# Side-chain changes in a nanobody against a carbohydrate-binding protein

The target is a carbohydrate-binding protein with the sequence: MRKSIVSASNAGASPEVGEWLDLDSVARVEITSEDPAFPIEHALGKDVTTGWRASMTGPQIVRLLFDAPLAIRRIQLHFVDKVSERSQEFAVFAGEVGELGEVVRQQWNFSPHGTTEESEDYTVDLRDVTVLELRIDPDRSHDPKQSRHHASLQRLRLA

Starting nanobody, numbered sequentially along the chain: DVQLVESGGGLVQPGGSLRLSCAASGRFFSLMDMGWFRQAPGKEREFVVAITSGGSTYDAVSLEGRFTISRDNAKNTVYLQINSLRPEDTAVYYCASDFLLSERGAYVPNEYQYWGQGTLVTVSS

In silico complex, binder last:
């Protein structure tokens, strides 16, 4: 018999204890590339490690395919780049295969002498999701000399 | 990388119709957003139509719906159907694509990363 204990937080208490989805148990992942030293499980697993890094330059996709439709109420993303000067853009699409809709979009400027991290935490209201795609353009400049950047992802969590 | 090759341009009479094709190479065509632009002699490149990876379309209101975009993901090809051709439609037509266009960006040439070499359409009697 499954049982849950409903706990009320104290007034002014900390945010609700995170109920992050265990992505290993609910989804499989498809990616466009990965550096073997920085595999995708380093960005999706329970433990924070080195993150994921693409083995190819230019745009990348991280696609989660859920075993059953589920609801998503929170998307948390963390990116780190301490070495590159680049203007990244990403967007998250979600829904069913062939019918994905854009959920969130963000552009960020990385600079070794400025901002080296991007943290995003979105409250969303997605229902019956079977596919979630993170699409990353590592540099919107589209300058051939500058388009040699590799995308990376430190952490992706869903709730 | 993506390579785009337009075809189907040529000489047509006013009032006629023409269909241009844009063959794309590269991975993940079905995930790319596609657009058509044109450039008449002495003028700046202008937006004609676009189609997203999801199939939504945008068109230039000034062209009065005479230009229709479609895509065939199985053939990695985007089409531009031009109807009721006018002499003012004489231009080089360019196919363009980008991985992650915003709705606003679809109208803006500088937001597109990949471009074809263009195909000339001449409308004259």
């Amino acid at each position: 018999m499954r049982k849950s204990i409903v706990s009320a937080s104290n007034a002014g208490a900390s945010p609700e204890v995170g109920e992050w989805l265990d992505l290993d148990s609910v989804a499989r992942v498809e990616i466009t590339s990965e550096d073997p030293a920085f595999p995708i499980e380093h960005a999706l697993g329970k433990d924070v490690t080195t993150g994921w890094r693409a083995s190819m330059t230019g745009p990348q996709i991280v696609r989660l395919l859920f075993d059953a439709p589920l609801a998503i109420r929170r998307i948390q993303l963390h990116f780190v780049d301490k070495v590159s000067e680049r203007s990244q853009e990403f967007a998250v699409f979600a829904g069913e295969v062939g019918e994905l809709g854009e959920v969130v979009r963000q552009q960020w400027n990385f600079s070794p002498h400025g901002t080296t991290e991007e943290s995003e935490d979105y409250t969303v209201d997605l229902r019956d999701v079977t596919v979630l795609e993170l699409r990353i353009d590592p540099d919107r400049s589209h300058d051939p000399k500058q388009s040699r950047h590799h995308a990376s992802l430190q952490r992706l969590r869903l709730a | 990388d993506v390579q785009l090759v337009e075809s189907g341009g040529g000489l047509v009479q006013p009032g006629g119709s023409l269909r241009l094709s844009c063959a794309a190479s590269g991975r993940f065509f079905s995930l790319m957003d596609m657009g058509w632009f044109r450039q008449a002699p002495g003028k700046e490149r202008e937006f004609v139509v676009a189609i997203t990876s999801g199939g939504s379309t945008y068109d230039a209101v000034s062209l009065e719906g005479r230009f229709t975009i479609s895509r065939d993901n199985a053939k990695n090809t985007v089409y531009l159907q031009i109807n009721s051709l006018r002499p003012e439609d004489t231009a080089v037509y360019y196919c363009a694509s980008d991985f992650l266009l915003s709705e606003r960006g679809a109208y803006v040439p500088n937001e597109y990363q990949y471009w074809g070499q263009g195909t000339l359409v001449t409308v004259s009697s």

All structures and outcomes below come from a structural model and, however plausible, remain unverified by measurement.

## F28W/D98L/Q113Y

The F28W/D98L/Q113Y design leaves computed binding about the same. In CDR1, Trp28 reaches target Glu30 and Ile31 as well as Thr32, which phenylalanine already touches. In CDR3, Tyr113 adds target Gly58 and Pro59 to glutamine's contact with His142. Leu98 forfeits aspartate's salt bridge to target Arg140 and finds no lasting partner. These effects may offset one another, and the starting sequence remains the baseline.

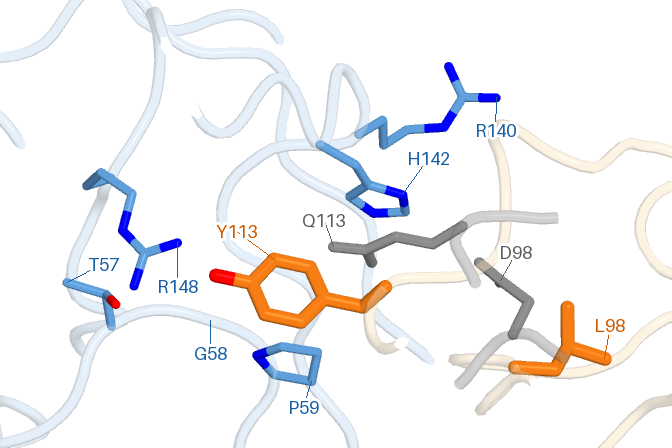
Q113Y and D98L near target Pro59, Arg140 and His142, with old side chains gray, new ones orange and target residues blue. Each close-up shows one of several predicted models, with close polar atoms joined by dashes; the text goes by what most predictions agree on, which may be fewer bonds.

## F28W/L100M/Q113Y

With F28W/L100M/Q113Y, predicted affinity increases. Trp28 now extends to target Ile61 and Arg63, and Tyr113 lies against Pro59 and His142. In CDR3, Met100 keeps leucine's contacts with target Glu89, Phe90, Ala91 and Arg135 and its backbone hydrogen bond to Arg105, while adding Ile136 and Asp137. A longer, flexible side chain may follow these strands more closely, although no single change can take the credit. All three enter the baseline.

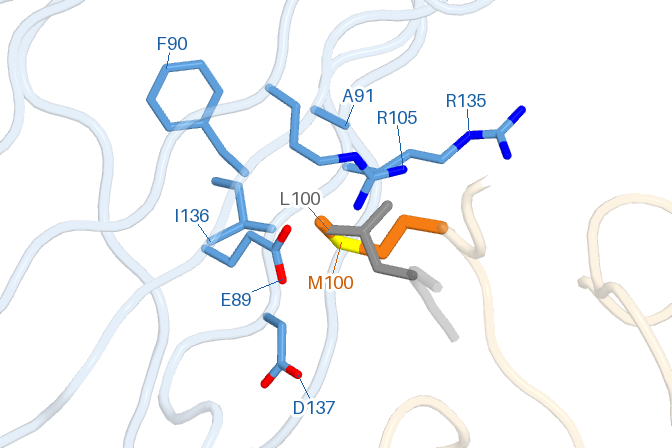
L100M among target Glu89, Phe90, Ala91, Arg135, Ile136 and Asp137.

## M100R

M100R alone brings a large predicted loss. The model no longer places the nanobody reliably. Methionine's site is flanked by target Arg105 and Arg135, so a bulkier, positive side chain plausibly suffers crowding and repulsion despite the acidic residues nearby. Met100 stays.

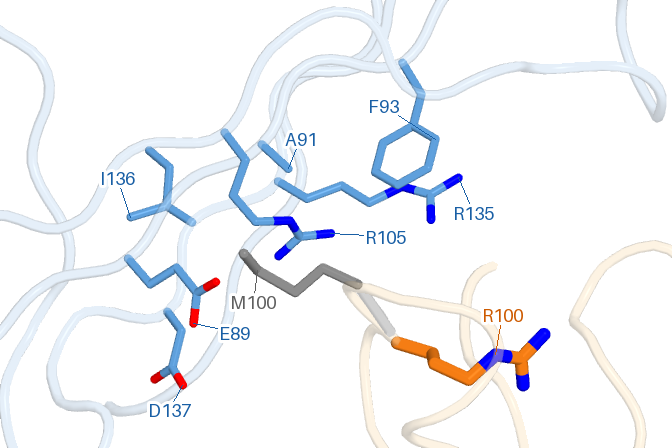
M100R near target Glu89, Arg105, Arg135 and Asp137.

## L31Q/Y114K

Computed binding falls steeply with L31Q/Y114K, and no dependable binding geometry emerges. In the baseline, Leu31 of CDR1 touches target Ile61, Arg63 and Glu133, while Tyr114 of CDR3 rests against Pro59. Polar replacements may suit these contacts poorly, but their effects cannot be separated. Neither is kept.

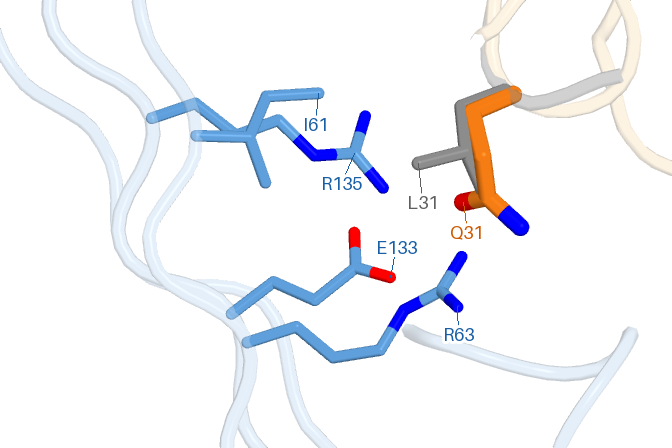
L31Q, laid onto the earlier design's pose, near target Ile61, Arg63 and Glu133.

## M100F/Y113N/Y114F

M100F/Y113N/Y114F is strongly disfavored by the calculation, which cannot settle on a complex. A rigid ring may fit badly where methionine lies, and asparagine offers less surface than Tyr113 to target Pro59 and His142. Phe114 retains a ring but lacks the hydroxyl of the tyrosine beside Pro59. Any of these could contribute, and the baseline stands.

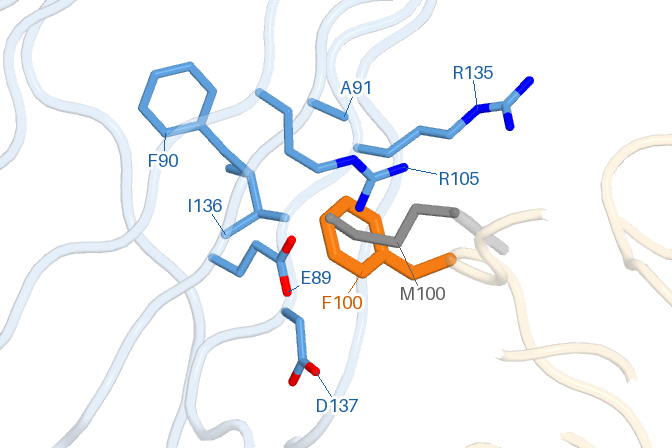
M100F beside target Phe90, Ala91, Arg105 and Arg135.

## L31Q/Y114L

For L31Q/Y114L, predicted affinity decreases sharply. Gln31 retains leucine's target neighbors and even forms a hydrogen bond to Arg63, but Leu114 loses tyrosine's hold on target Pro59. Binder Met100 also leaves target Ala91, and binder Glu111 loses its salt bridge to Arg140. An added hydrogen bond therefore does not ensure a predicted gain. The pair is discarded, with the responsible position unresolved.

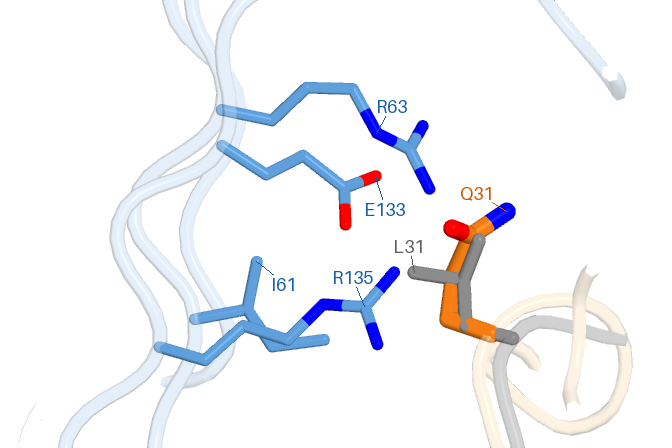
L31Q beside target Ile61, Arg63, Glu133 and Arg135.

## F99W/Y113V

F99W/Y113V sends computed binding far down and leaves the nanobody's placement uncertain. In the baseline, Phe99 of CDR3 touches target Ile61 and forms a backbone hydrogen bond to Arg135. Tryptophan needs more room there, while valine is probably too short to span target Pro59 and His142 as Tyr113 does. Neither change is adopted.

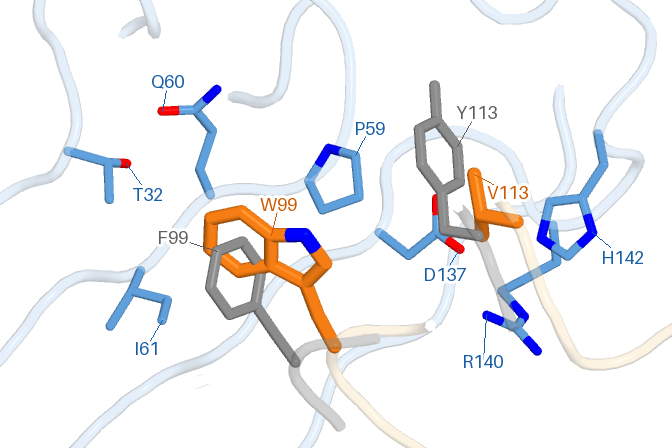
F99W and Y113V near target Pro59, Ile61 and His142.

## E111R

Under E111R, predicted affinity is essentially unchanged. In CDR3, Glu111 forms a salt bridge with target Arg140 but sits near the like-charged Glu89. Arginine reverses the arrangement, pairing with Glu89 and approaching the positive Arg140, to which it also makes a backbone hydrogen bond. Either charge apparently meets both attraction and repulsion. The baseline keeps Glu111.

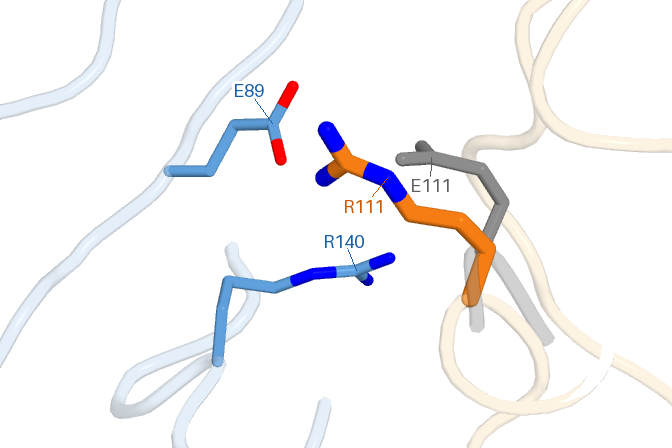
E111R with target Glu89 and Arg140.

## S102P/P109A

The CDR3 pair S102P/P109A gives a predicted gain. Ser102 only grazes target Glu102 and Arg105, whereas proline sets its ring against Arg105. Position 109 has no persistent target contact as proline or alanine. Moving a proline may help shape the loop, although the two contributions are not isolated. Both join the baseline.

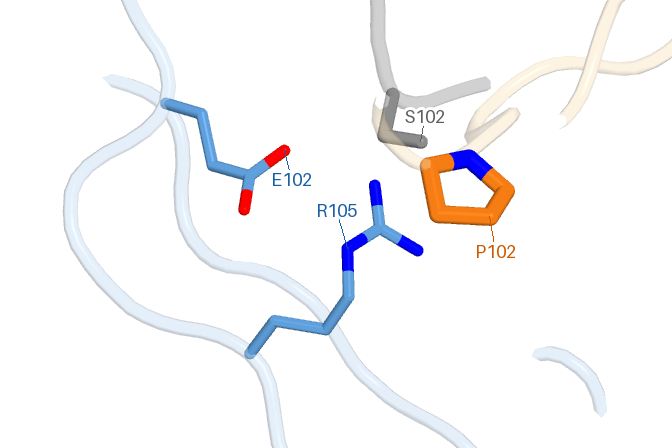
S102P near target Glu102 and Arg105.

## L31V

Computed binding goes up with L31V. In the current baseline, Leu31 only brushes target Ile61, Arg63, Glu133 and Arg135, and valine does the same. The difference appears at binder Phe99, which gains side-chain contact with target Pro59, Gln60 and Arg135. A smaller nonpolar residue in CDR1 may let CDR3 settle closer. Val31 is carried forward.

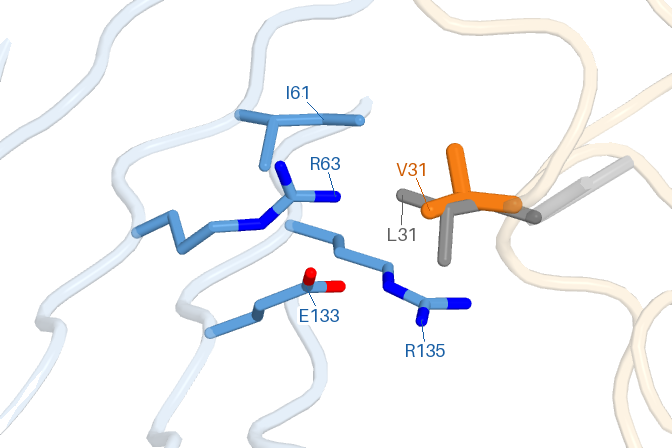
L31V near target Ile61, Arg63, Glu133 and Arg135.

## W28F/M100L

W28F/M100L, which restores two starting residues, produces a predicted loss. Phe28 touches the same target residues as tryptophan, while Leu100 picks up target Ala91 and loses Glu89. Binder Pro102 also separates from target Arg105, and binder Tyr113 loses a hydrogen bond to Arg148. The damage may thus be partly indirect. Trp28 and Met100 remain.

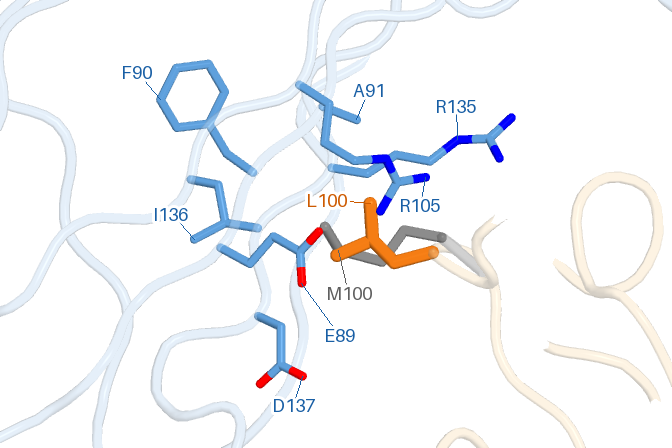
M100L among target Glu89, Ala91, Arg135 and Asp137.

## F99R/N110P/Y112L

The calculation heavily disfavors F99R/N110P/Y112L and yields no credible arrangement of the two chains. Arginine puts a charge where Phe99 meets target Pro59, Gln60, Ile61 and Arg135. Proline constrains the CDR3 backbone where Asn110 hydrogen-bonds to target His142, and leucine replaces Tyr112, which merely skims that histidine. The cause cannot be narrowed to one change, and all are dropped.

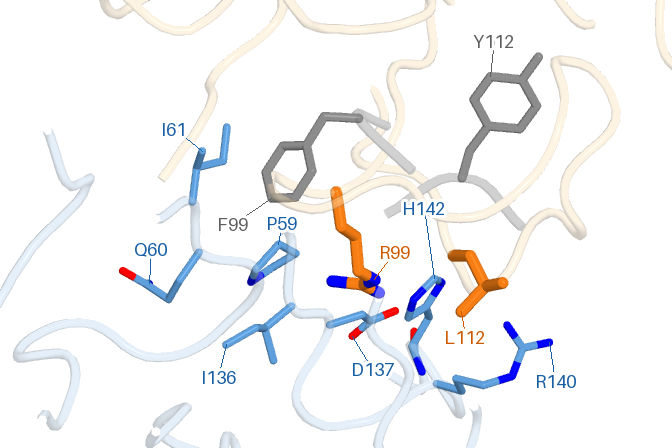
F99R and Y112L, laid onto the earlier design's pose, near target Pro59, Ile61 and His142.

## F99W/M100L/Y113F

Predicted affinity decreases with F99W/M100L/Y113F. Trp99 reaches target Thr32 but loses side-chain contact with Arg135, keeping only the backbone hydrogen bond. Leu100 again trades target Glu89 for Ala91. Phe113, lacking a hydroxyl, loses the hydrogen bond to target Arg148 and exchanges Gly58 for Ser147. Small mismatches may accumulate even when hydrophobic character is preserved. The baseline is retained.

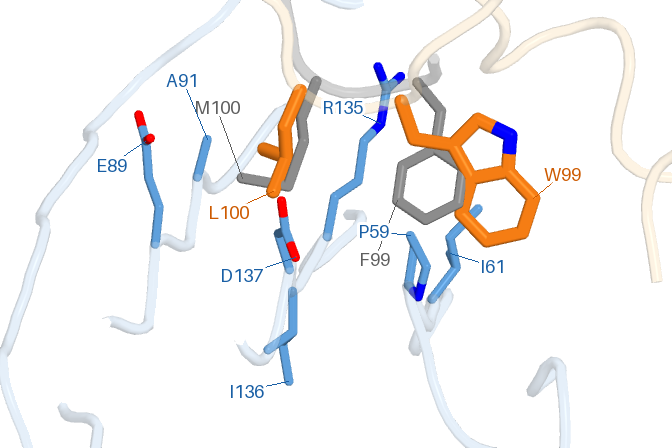
M100L and F99W near target Pro59, Ile61, Glu89 and Arg135.

## D98L/A106F/E111N

D98L/A106F/E111N is favored by the calculation. Asp98 makes only slight contact with target His142 in the baseline, whereas leucine rests against Pro59. Asn111 gives up both the salt bridge to target Arg140 and the repulsion from Glu89, and binder Tyr112 gains a backbone hydrogen bond to His142. Position 106, also in CDR3, stays clear of the target, so contacts reveal no role for its phenylalanine. Since D98L also appears in a design with no net effect, its value may depend on context. All three enter the baseline.

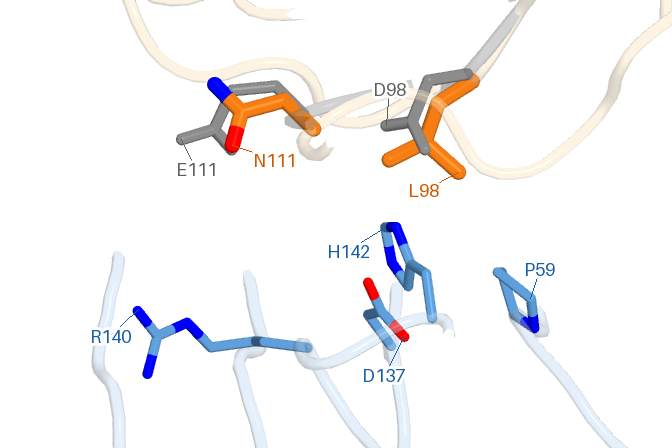
E111N and D98L near target Pro59, Arg140 and His142.

## F99Q/M100Q

With F99Q/M100Q, computed binding drops drastically and the model finds no trustworthy placement. Phe99 and Met100 together cover target residues from Pro59 and Ile61 across to Phe90 and Ile136. Glutamines could in principle keep their backbone hydrogen bonds, so the loss probably reflects polar amides replacing nonpolar surface. The baseline keeps both residues.

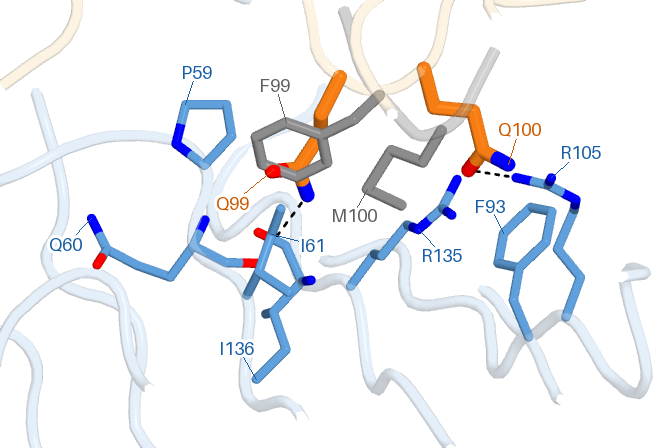
M100Q and F99Q near target Pro59, Ile61, Arg105 and Arg135.

## What the predictions favor at this site

The best design carries F28W/L31V/D98L/L100M/S102P/A106F/P109A/E111N/Q113Y. Its interface is modelled with confidence, and its predicted affinity is far above that of the start.

Final sequence: DVQLVESGGGLVQPGGSLRLSCAASGRWFSVMDMGWFRQAPGKEREFVVAITSGGSTYDAVSLEGRFTISRDNAKNTVYLQINSLRPEDTAVYYCASLFMLPERGFYVANNYYYWGQGTLVTVSS

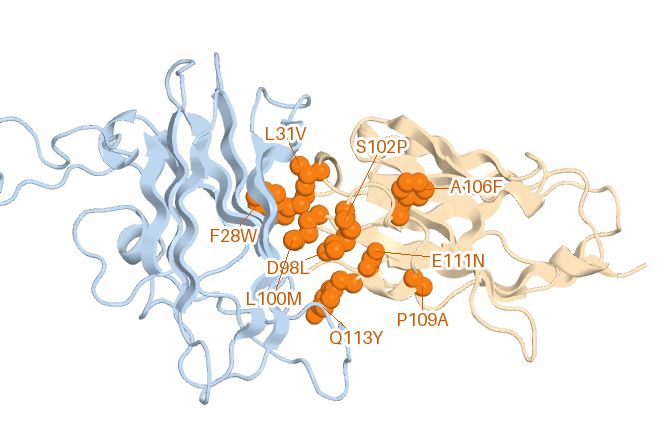
The whole final complex, with the target pale blue, the binder pale orange and side chains that differ from the start as orange spheres.

The predictions favor a nonpolar center in CDR3: Phe99 against target Pro59, Gln60, Ile61 and Arg135, and flexible Met100 against Glu89, Phe90 and Arg135 through Asp137. Backbone hydrogen bonds secure this region, linking binder positions 99 to 101 with target Arg135 and Arg105, and positions 110 and 112 with His142.

Around that center, the favored design places broad aromatic side chains at binder positions 28 and 113, with tryptophan over target Thr32, Ile61 and Arg63 and tyrosine over Pro59 and His142. It has a small nonpolar residue at 31, leucine at 98, proline at 102 and no charge at 111, where the salt bridge appears dispensable.

The clearest change to avoid is arginine at binder position 100. Other replacements for Phe99 or Met100, glutamine at 31, small residues at 113 and replacements for Tyr114 also accompany predicted losses, although each is tested only in combination.